The surface that this nanobody covered on its target, a bacterial methyltransferase type 11 domain-containing protein, was a patchwork of short helical stretches and loops, rich in charged side chains with a few nonpolar ones between them. All structures and binding outcomes described here were computational estimates, and none was measured.

The target sequence was: MSHLDAIRSDEGYAEILANWDQTFYARFTDALRPAKGGARVLDAGCGVGQVVARLASGGFEAHGVDVSGPNIDKARQFSDRCRLYDGRHLPYPDDYFASVGALNVLEHVEEPEDFILELARVTEPGGRVVISSPNFYRVLGFRDYHPRMRGLATKWRNWMRLRDKRRQMKNDPASVRFDRMTPIVKEPFTPDDDAIVATNPLEMKFFLERTGCIVETVSCTDRYVAAPVDFLLNATPLRYLMFNAFLVARKKER

The starting nanobody was: QVQLQESGGGLVQPGGSLRLSCAASGRINSRASLSWFRQAPGKEREFVATAVWSGDITFYADSVQGRFTVSRDNAKNTVYLQMNSLKPEDTAVYYCAITLPYSGGTYERYWGQGTQVTVSS

The predicted pose of the binder on its target:
């Protein structure tokens, strides 16, 4: 059974995600909002459609796709522009959306490098791409809820791995790939236990740039960090070393 | 399966220009990357430039930025490296490599045989 098939069938998982990510939904929705009214926007991995509904109520032509039938069933209670897709090819033409986003999707995708390329493909020139995912290569920080994030030995390995990836990006950029990882199966389930890709802001930035996007913002986010602390962290390189990744990029003009 | 052949190397004076070619044969995935590497005598092979096969996206090593330009001719399955303002430090064997996209976080790479570039007065 593929990781994708498990996500498609888990109604309990859909409810957890809808409630767990409220802070990211607000920030993510704000980042997706185009300047021009009525513009087309996409939430790739739309879940139960909360972001799509919010953007539609703001007057945008909001679309959503998800691999989960139960999620799409719920999303269709709020919008007829939410639909099921295969998790690989976005069912839209090139250069179609003013803004495209994926919140907590990339870490579950079997081909994350190609997925970022798909996000850029469907984004119009000058349009925006927004991606957010956990940072599995945390070196510093607290509230480290995943084994890949916590412990002195793990943080040392993460530091070394990030150093090696920076070196690889400089010395052999064509060979860079996200690391894959085995999902954790346990009770009680936590949302990131099922991740199969070790997402991190360094490689997320790298792959956005490799699609021809200009990365305008790299930030770290955490639900429980107060706004002044969040601001100070994001003024420093610590944004690569802790919490979750939140990136905003713009597809180059022709 | 993919075969690469470099050409266009030679002897040139400092400040001069050369254009290298890398002709690819066989089937090439549109998302593959074509890269130029170089190896000077007594040194390790180093990255020079890369281009995505089907796109306009290019990346350069700091040492060649602004002097070298990668371009392609899809009709000929050929990628070019235009080298301007050449310096003696650019003397090396230049290799073309193609890196295929793979699932599962790995990649496959094929190398050309290399072409000599010598920059000397």
């Amino acid at each position: 059974m593929s990781h994708l098939d498990a996500i498609r069938s888990d109604e309990g998982y859909a409810e957890i995600l809808a409630n767990w990510d409220q802070t990211f939904y607000a920030r993510f929705t704000d980042a997706l909002r185009p300047a021009k009214g009525g513009a087309r926007v996409l939430d790739a991995g739309c879940g139960v459609g909360q972001v799509v509904a919010r953007l539609a109520s703001g007057g945008f032509e909001a679309h959503g796709v998800d691999v989960s039938g139960p999620n799409i069933d719920k999303a269709r209670q709020f919008s007829d522009r939410c639909r099921l897709y295969d998790g690989r090819h976005l069912p839209y033409p090139d250069d179609y959306f003013a803004s495209v986003g994926a919140l907590n999707v990339l870490e579950h995708v079997e081909e994350p490098e190609d997925f970022i390329l798909e996000l850029a493909r469907v984004t119009e020139p000058g349009g925006r791409v927004v991606i957010s995912s956990p940072n599995f290569y945390r070196v510093l920080g607290f509230r480290d809820y995943h084994p890949r994030m916590r412990g002195l030995a793990t943080k040392w390995r993460n530091w070394m791995r990030l150093r090696d990836k920076r070196r690889q990006m400089k010395n052999d950029p064509a060979s860079v790939r996200f690391d894959r990882m085995t999902p954790i199966v346990k009770e009680p389930f936590t949302p990131d236990d099922d991740a199969i890709v070790a997402t991190n802001p360094l490689e997320m930035k790298f792959f956005l740039e490799r699609t021809g996007c200009i990365v305008e913002t790299v930030s770290c986010t955490d639900r429980y960090v107060a706004a002044p602390v969040d601001f100070l962290l994001n003024a420093t390189p610590l944004r690569y070393l802790m919490f979750n990744a939140f990136l905003v990029a713009r597809k180059k003009e022709r | 399966q993919v075969q690469l052949q470099e050409s266009g190397g030679g002897l040139v004076q400092p400040g001069g220009s050369l254009r290298l070619s890398c002709a690819a044969s066989g089937r090439i995935n549109s998302r593959a990357s074509l890269s130029w590497f170089r190896q000077a005598p007594g040194k390790e092979r180093e990255f020079v430039a890369t281009a995505v096969w089907s796109g306009d996206i290019t990346f350069y090593a700091d040492s060649v930025q602004g002097r070298f330009t990668v371009s392609r001719d899809n009709a000929k399955n050929t990628v070019y490296l235009q080298m301007n303002s050449l310096k003696p430090e650019d003397t090396a064997v230049y290799y073309c490599a193609i890196t295929l996209p793979y699932s599962g976080g790995t990649y496959e790479r094929y190398w050309g045989q290399g072409t000599q570039v010598t920059v000397s007065s």

Residues are numbered sequentially along each chain, not by an antibody scheme. At the outset, the binder's CDR2 lay against the target's Arg210 to Gly212, its framework and CDR3 covered Asn171 to Arg177, and CDR1 reached Asp114, Leu117 and Glu118. Each variant was made from the best design so far, the template, and compared with it.

Predicted binding strength for the P101Y variant was far higher than for the starting design. In CDR3, Pro101 had only grazed the target's Arg177, whereas tyrosine packed against it and hydrogen-bonded to the backbone of Ala174. A flat ring with a polar tip probably suited this pairing of arginine and exposed backbone. Although the binder lost its contacts with Leu117, Glu118 and Gly212, the variant became the template.

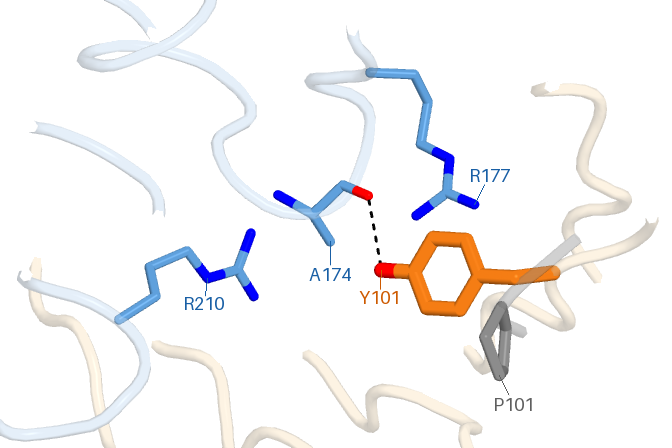
P101Y beside the target's Ala174, Arg177 and Arg210, with the old side chain gray, the new one orange and target residues blue. Dashes in these pictures mark polar contacts in a single prediction; the text counts only contacts that most of the models share.

Per the model, Y102V probably lowered affinity sharply, and the complex could no longer be placed with confidence. The binder's Tyr102 had only brushed the target's Glu111 and Arg177, so direct contacts did not explain the loss. The ring may have supported the shape of CDR3.

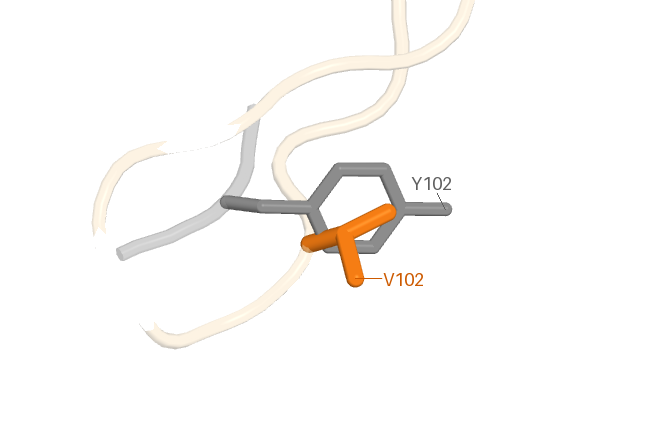
Y102V laid onto the template's pose, with no target residue near enough to draw.

With R109I, the binder was predicted to underperform the template by a wide margin, and no reliable binding mode emerged. Arg109 in CDR3 had formed a salt bridge with the target's Asp172. Isoleucine could not pair with that carboxylate, a likely reason for the decline.

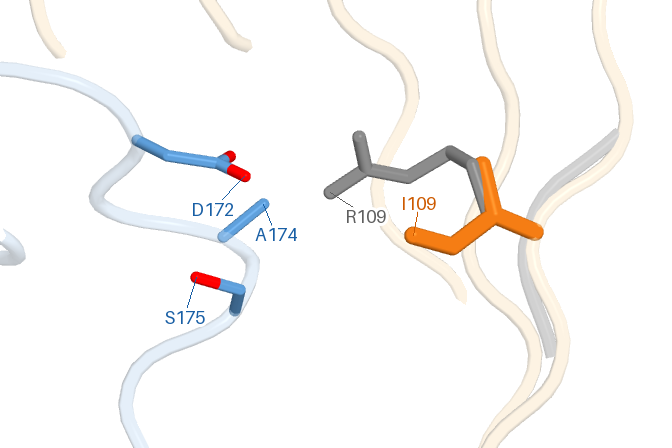
R109I laid onto the template's pose, near the target's Asp172, Ala174 and Ser175.

Computed binding for F59V+S103G+G104V+G105A seemed far weaker, again without a dependable pose. Phe59 in CDR2 had packed against the target's Pro173 and Phe206. In CDR3, the Gly104 backbone had hydrogen-bonded to Glu111, while Ser103 and Gly105 had hardly met the target. Either the lost ring or altered loop flexibility could have been responsible.

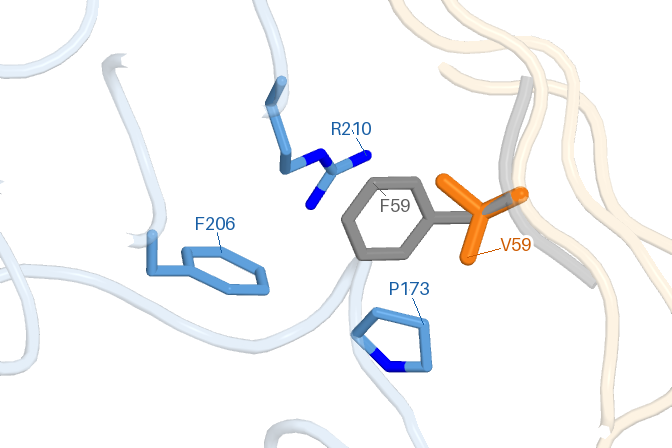
F59V laid onto the template's pose, near the target's Pro173, Phe206 and Arg210.

According to the model, S33A probably raised affinity. Ser33 in CDR1 had lightly touched the target's Ala174 and Arg210; alanine kept only the slight contact with Ala174, and the binder's Phe59 slipped off Pro173. The contacts offered no clear explanation, though shedding a hydroxyl with no partner on the target may have helped. The substitution was carried forward.

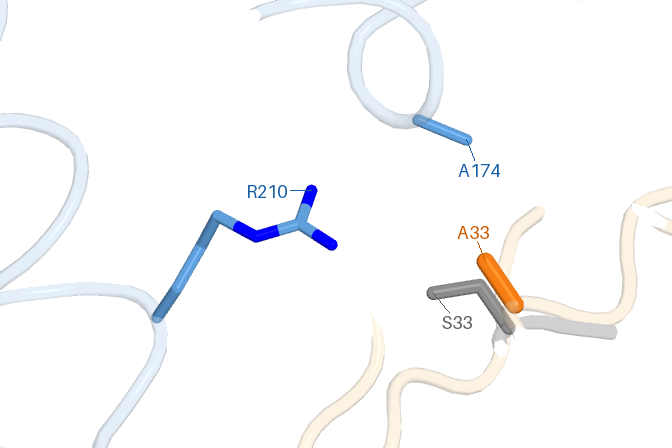
S33A beside the target's Ala174 and Arg210.

Next came V52S, which was predicted to underperform the template. Val52 in CDR2 had packed against the target's Arg210, but serine made no lasting contact, and the binder's Trp53 also left Leu117. Arginine has a hydrocarbon stem beneath its charge, and serine was presumably too small and polar to cover it.

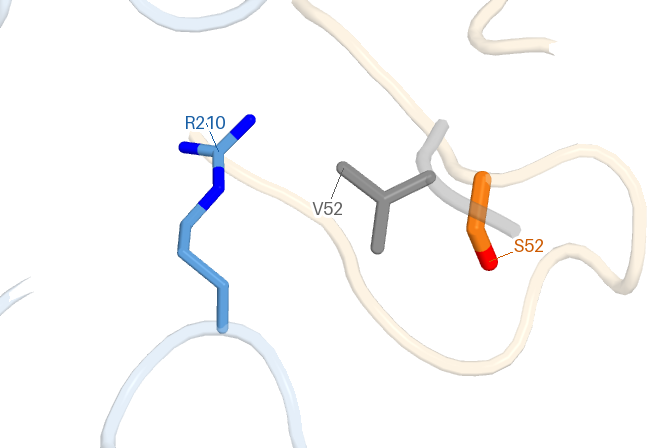
V52S beside the target's Arg210.

Modelled binding strength for V52I+G55S+I57V+L100Q was higher than for the template. In CDR2, Ile52 and Val57 both packed on the target's Arg210, though position 57 gave up Thr211 and Gly212. Ser55, where glycine had made no steady contact, hydrogen-bonded to the Arg210 backbone and packed on Thr211. Position 100 in CDR3 had no stable partner before or after. Elsewhere, the binder's Phe59 settled on Pro173 and Phe206 and its Asp62 formed a salt bridge with Lys170, while Trp53 left Leu117. No single substitution could be credited, and all four entered the template.

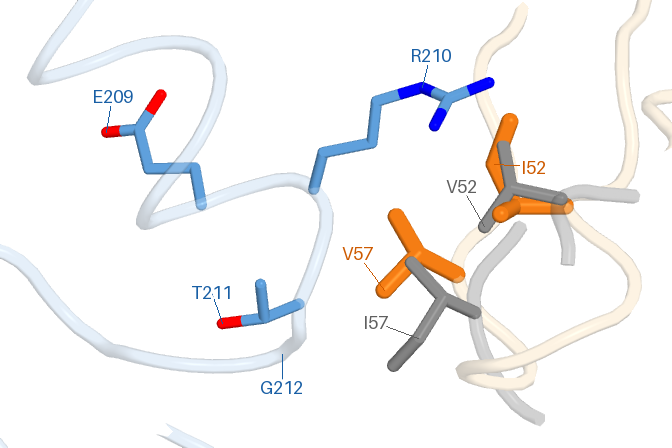
V52I and I57V beside the target's Glu209, Arg210, Thr211 and Gly212.

The model suggested that S54W+F59L+T99L+S103H greatly reduced affinity. Yet three of the new side chains gained contacts with the target: Trp54 with Leu117 and Arg210, Leu99 with Ala174 and Ser175, and His103 with Glu111, including a hydrogen bond. Leu59, however, held Pro173 without reaching Phe206, and the salt bridge from the binder's Asp62 to Lys170 disappeared. The added bulk may have disturbed the fit, but the individual effects could not be separated.

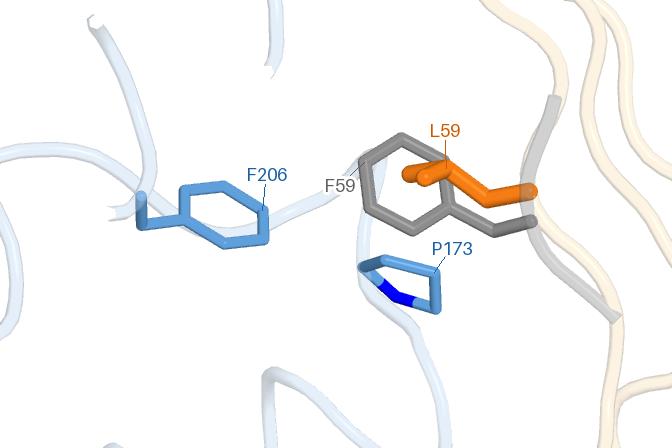
F59L beside the target's Pro173 and Phe206.

A binder bearing I52S+S55G+V57I+Y101P was predicted to fall far short of the template, and its placement was uncertain. By this stage the binder's Tyr101 packed on the target's Ala174, Arg177 and Arg210, and hydrogen-bonded to both the Ala174 backbone and Arg210. All four altered positions had touched Arg210, so weakening the grip on it from CDR2 and CDR3 at once was a plausible cause.

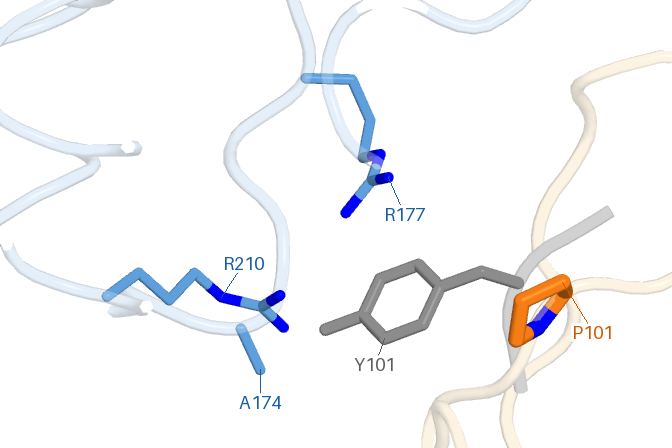
Y101P laid onto the template's pose, near the target's Ala174, Arg177 and Arg210.

Predicted binding for the Y101W variant was much weaker than for the template. Tryptophan still packed on the target's Arg177 but lost both hydrogen bonds and the packing on Ala174 and Arg210. New contact between the binder's Thr99 and Ala174 did not compensate. An aromatic ring alone was apparently insufficient, and the site seemed to need tyrosine's size and hydroxyl.

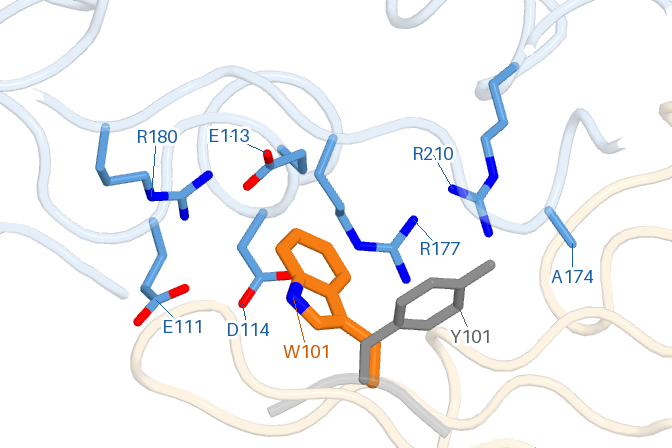
Y101W among target residues including Ala174, Arg177 and Arg210.

In the model, R31Y left affinity about unchanged. Arg31 in CDR1 had packed against the target's Asp114 and formed a salt bridge with it. Tyr31 instead packed on Leu117 and made a backbone hydrogen bond to Arg210, while the binder's Ala33 closed on Ala174. One set of contacts seemed to offset the other, and the template kept its arginine.

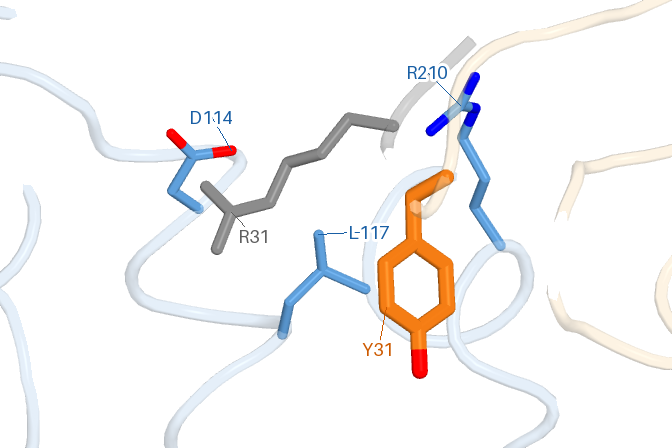
R31Y beside the target's Asp114, Leu117 and Arg210.

The S35F+T50F+Y101S+S103R variant was computed to underperform the template badly, with no trustworthy pose. The binder's Ser35 and Thr50 had just skimmed the target around Ala174, where two phenylalanines may have been too bulky, and Ser103 had skimmed Glu111. Ser101 kept a hydroxyl but lacked the ring that had spanned Ala174 and two arginines. Any of these changes could have contributed.

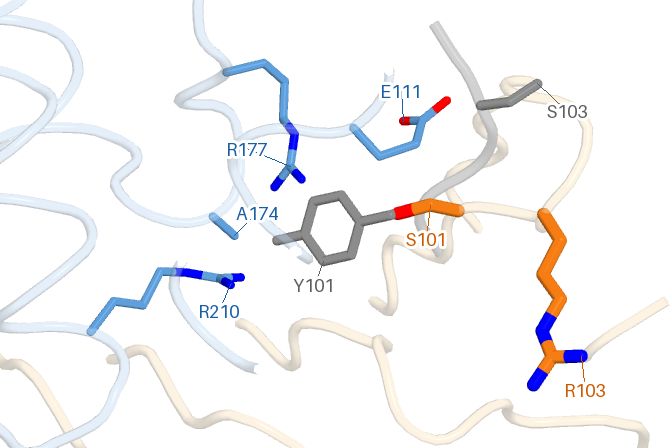
Y101S and S103R laid onto the template's pose, near the target's Glu111, Ala174, Arg177 and Arg210.

Binding strength for I52A was predicted to be far below the template's. Alanine lost the packing on the target's Arg210, as serine had earlier. The binder's Tyr101 also lost its hydrogen bond to Arg210 and Phe59 left Phe206, while Val57 gained Thr211. Since alanine is nonpolar, size evidently mattered here, perhaps by holding Arg210 in place for its other partners.

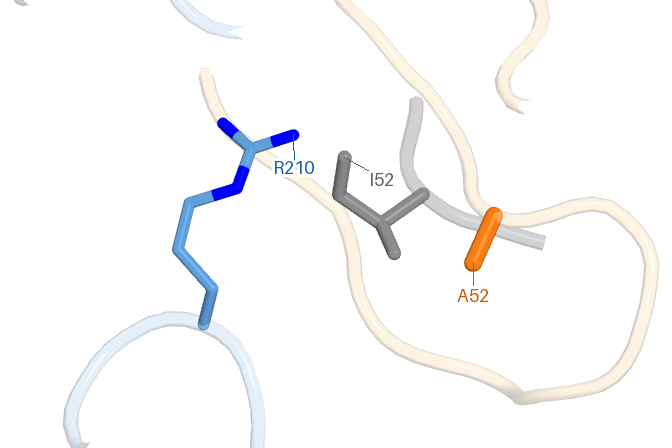
I52A beside the target's Arg210.

Per the model, G104S probably caused a large drop in affinity. The backbone hydrogen bond from the binder's Gly104 to the target's Glu111 vanished, and serine merely grazed Arg180. Glycine can adopt backbone angles unfavorable to other residues, and CDR3 may have needed that freedom to reach Glu111.

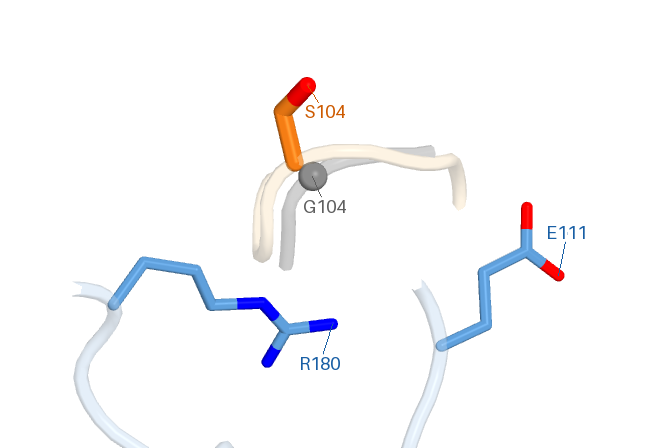
G104S beside the target's Glu111 and Arg180.

The best design overall carried S33A+V52I+G55S+I57V+L100Q+P101Y. Its interface was modelled with confidence, and it was predicted to bind far better than the starting nanobody.

Its sequence was: QVQLQESGGGLVQPGGSLRLSCAASGRINSRAALSWFRQAPGKEREFVATAIWSSDVTFYADSVQGRFTVSRDNAKNTVYLQMNSLKPEDTAVYYCAITQYYSGGTYERYWGQGTQVTVSS

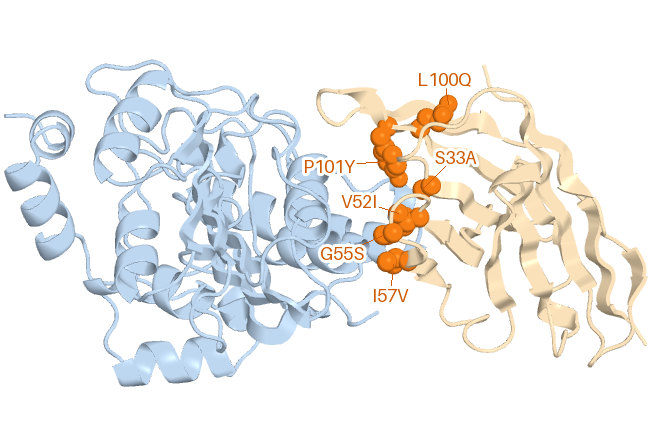
The final complex, with the target pale blue, the binder pale orange and side chains that differ from the start as orange spheres.

Taken together, the predictions favored a binder that surrounded the target's Arg210 and covered the stretch from Lys170 to Arg177. They called for tyrosine at binder position 101, a branched nonpolar side chain at 52, arginine at 109 opposite Asp172 and glycine at 104 beside Glu111. Tyrosine was also preferred at 102 and alanine at 33, for less evident reasons. Ser55 and Val57 against Arg210, and Phe59 against Pro173 and Phe206, belonged to the favored arrangement but were never tested singly, while position 31 accepted arginine or tyrosine. The predictions argued against shrinking residue 52 or 102, replacing Tyr101 even with tryptophan, removing the charge at 109, giving residue 104 a side chain, or adding several bulky groups at once merely to gain contacts.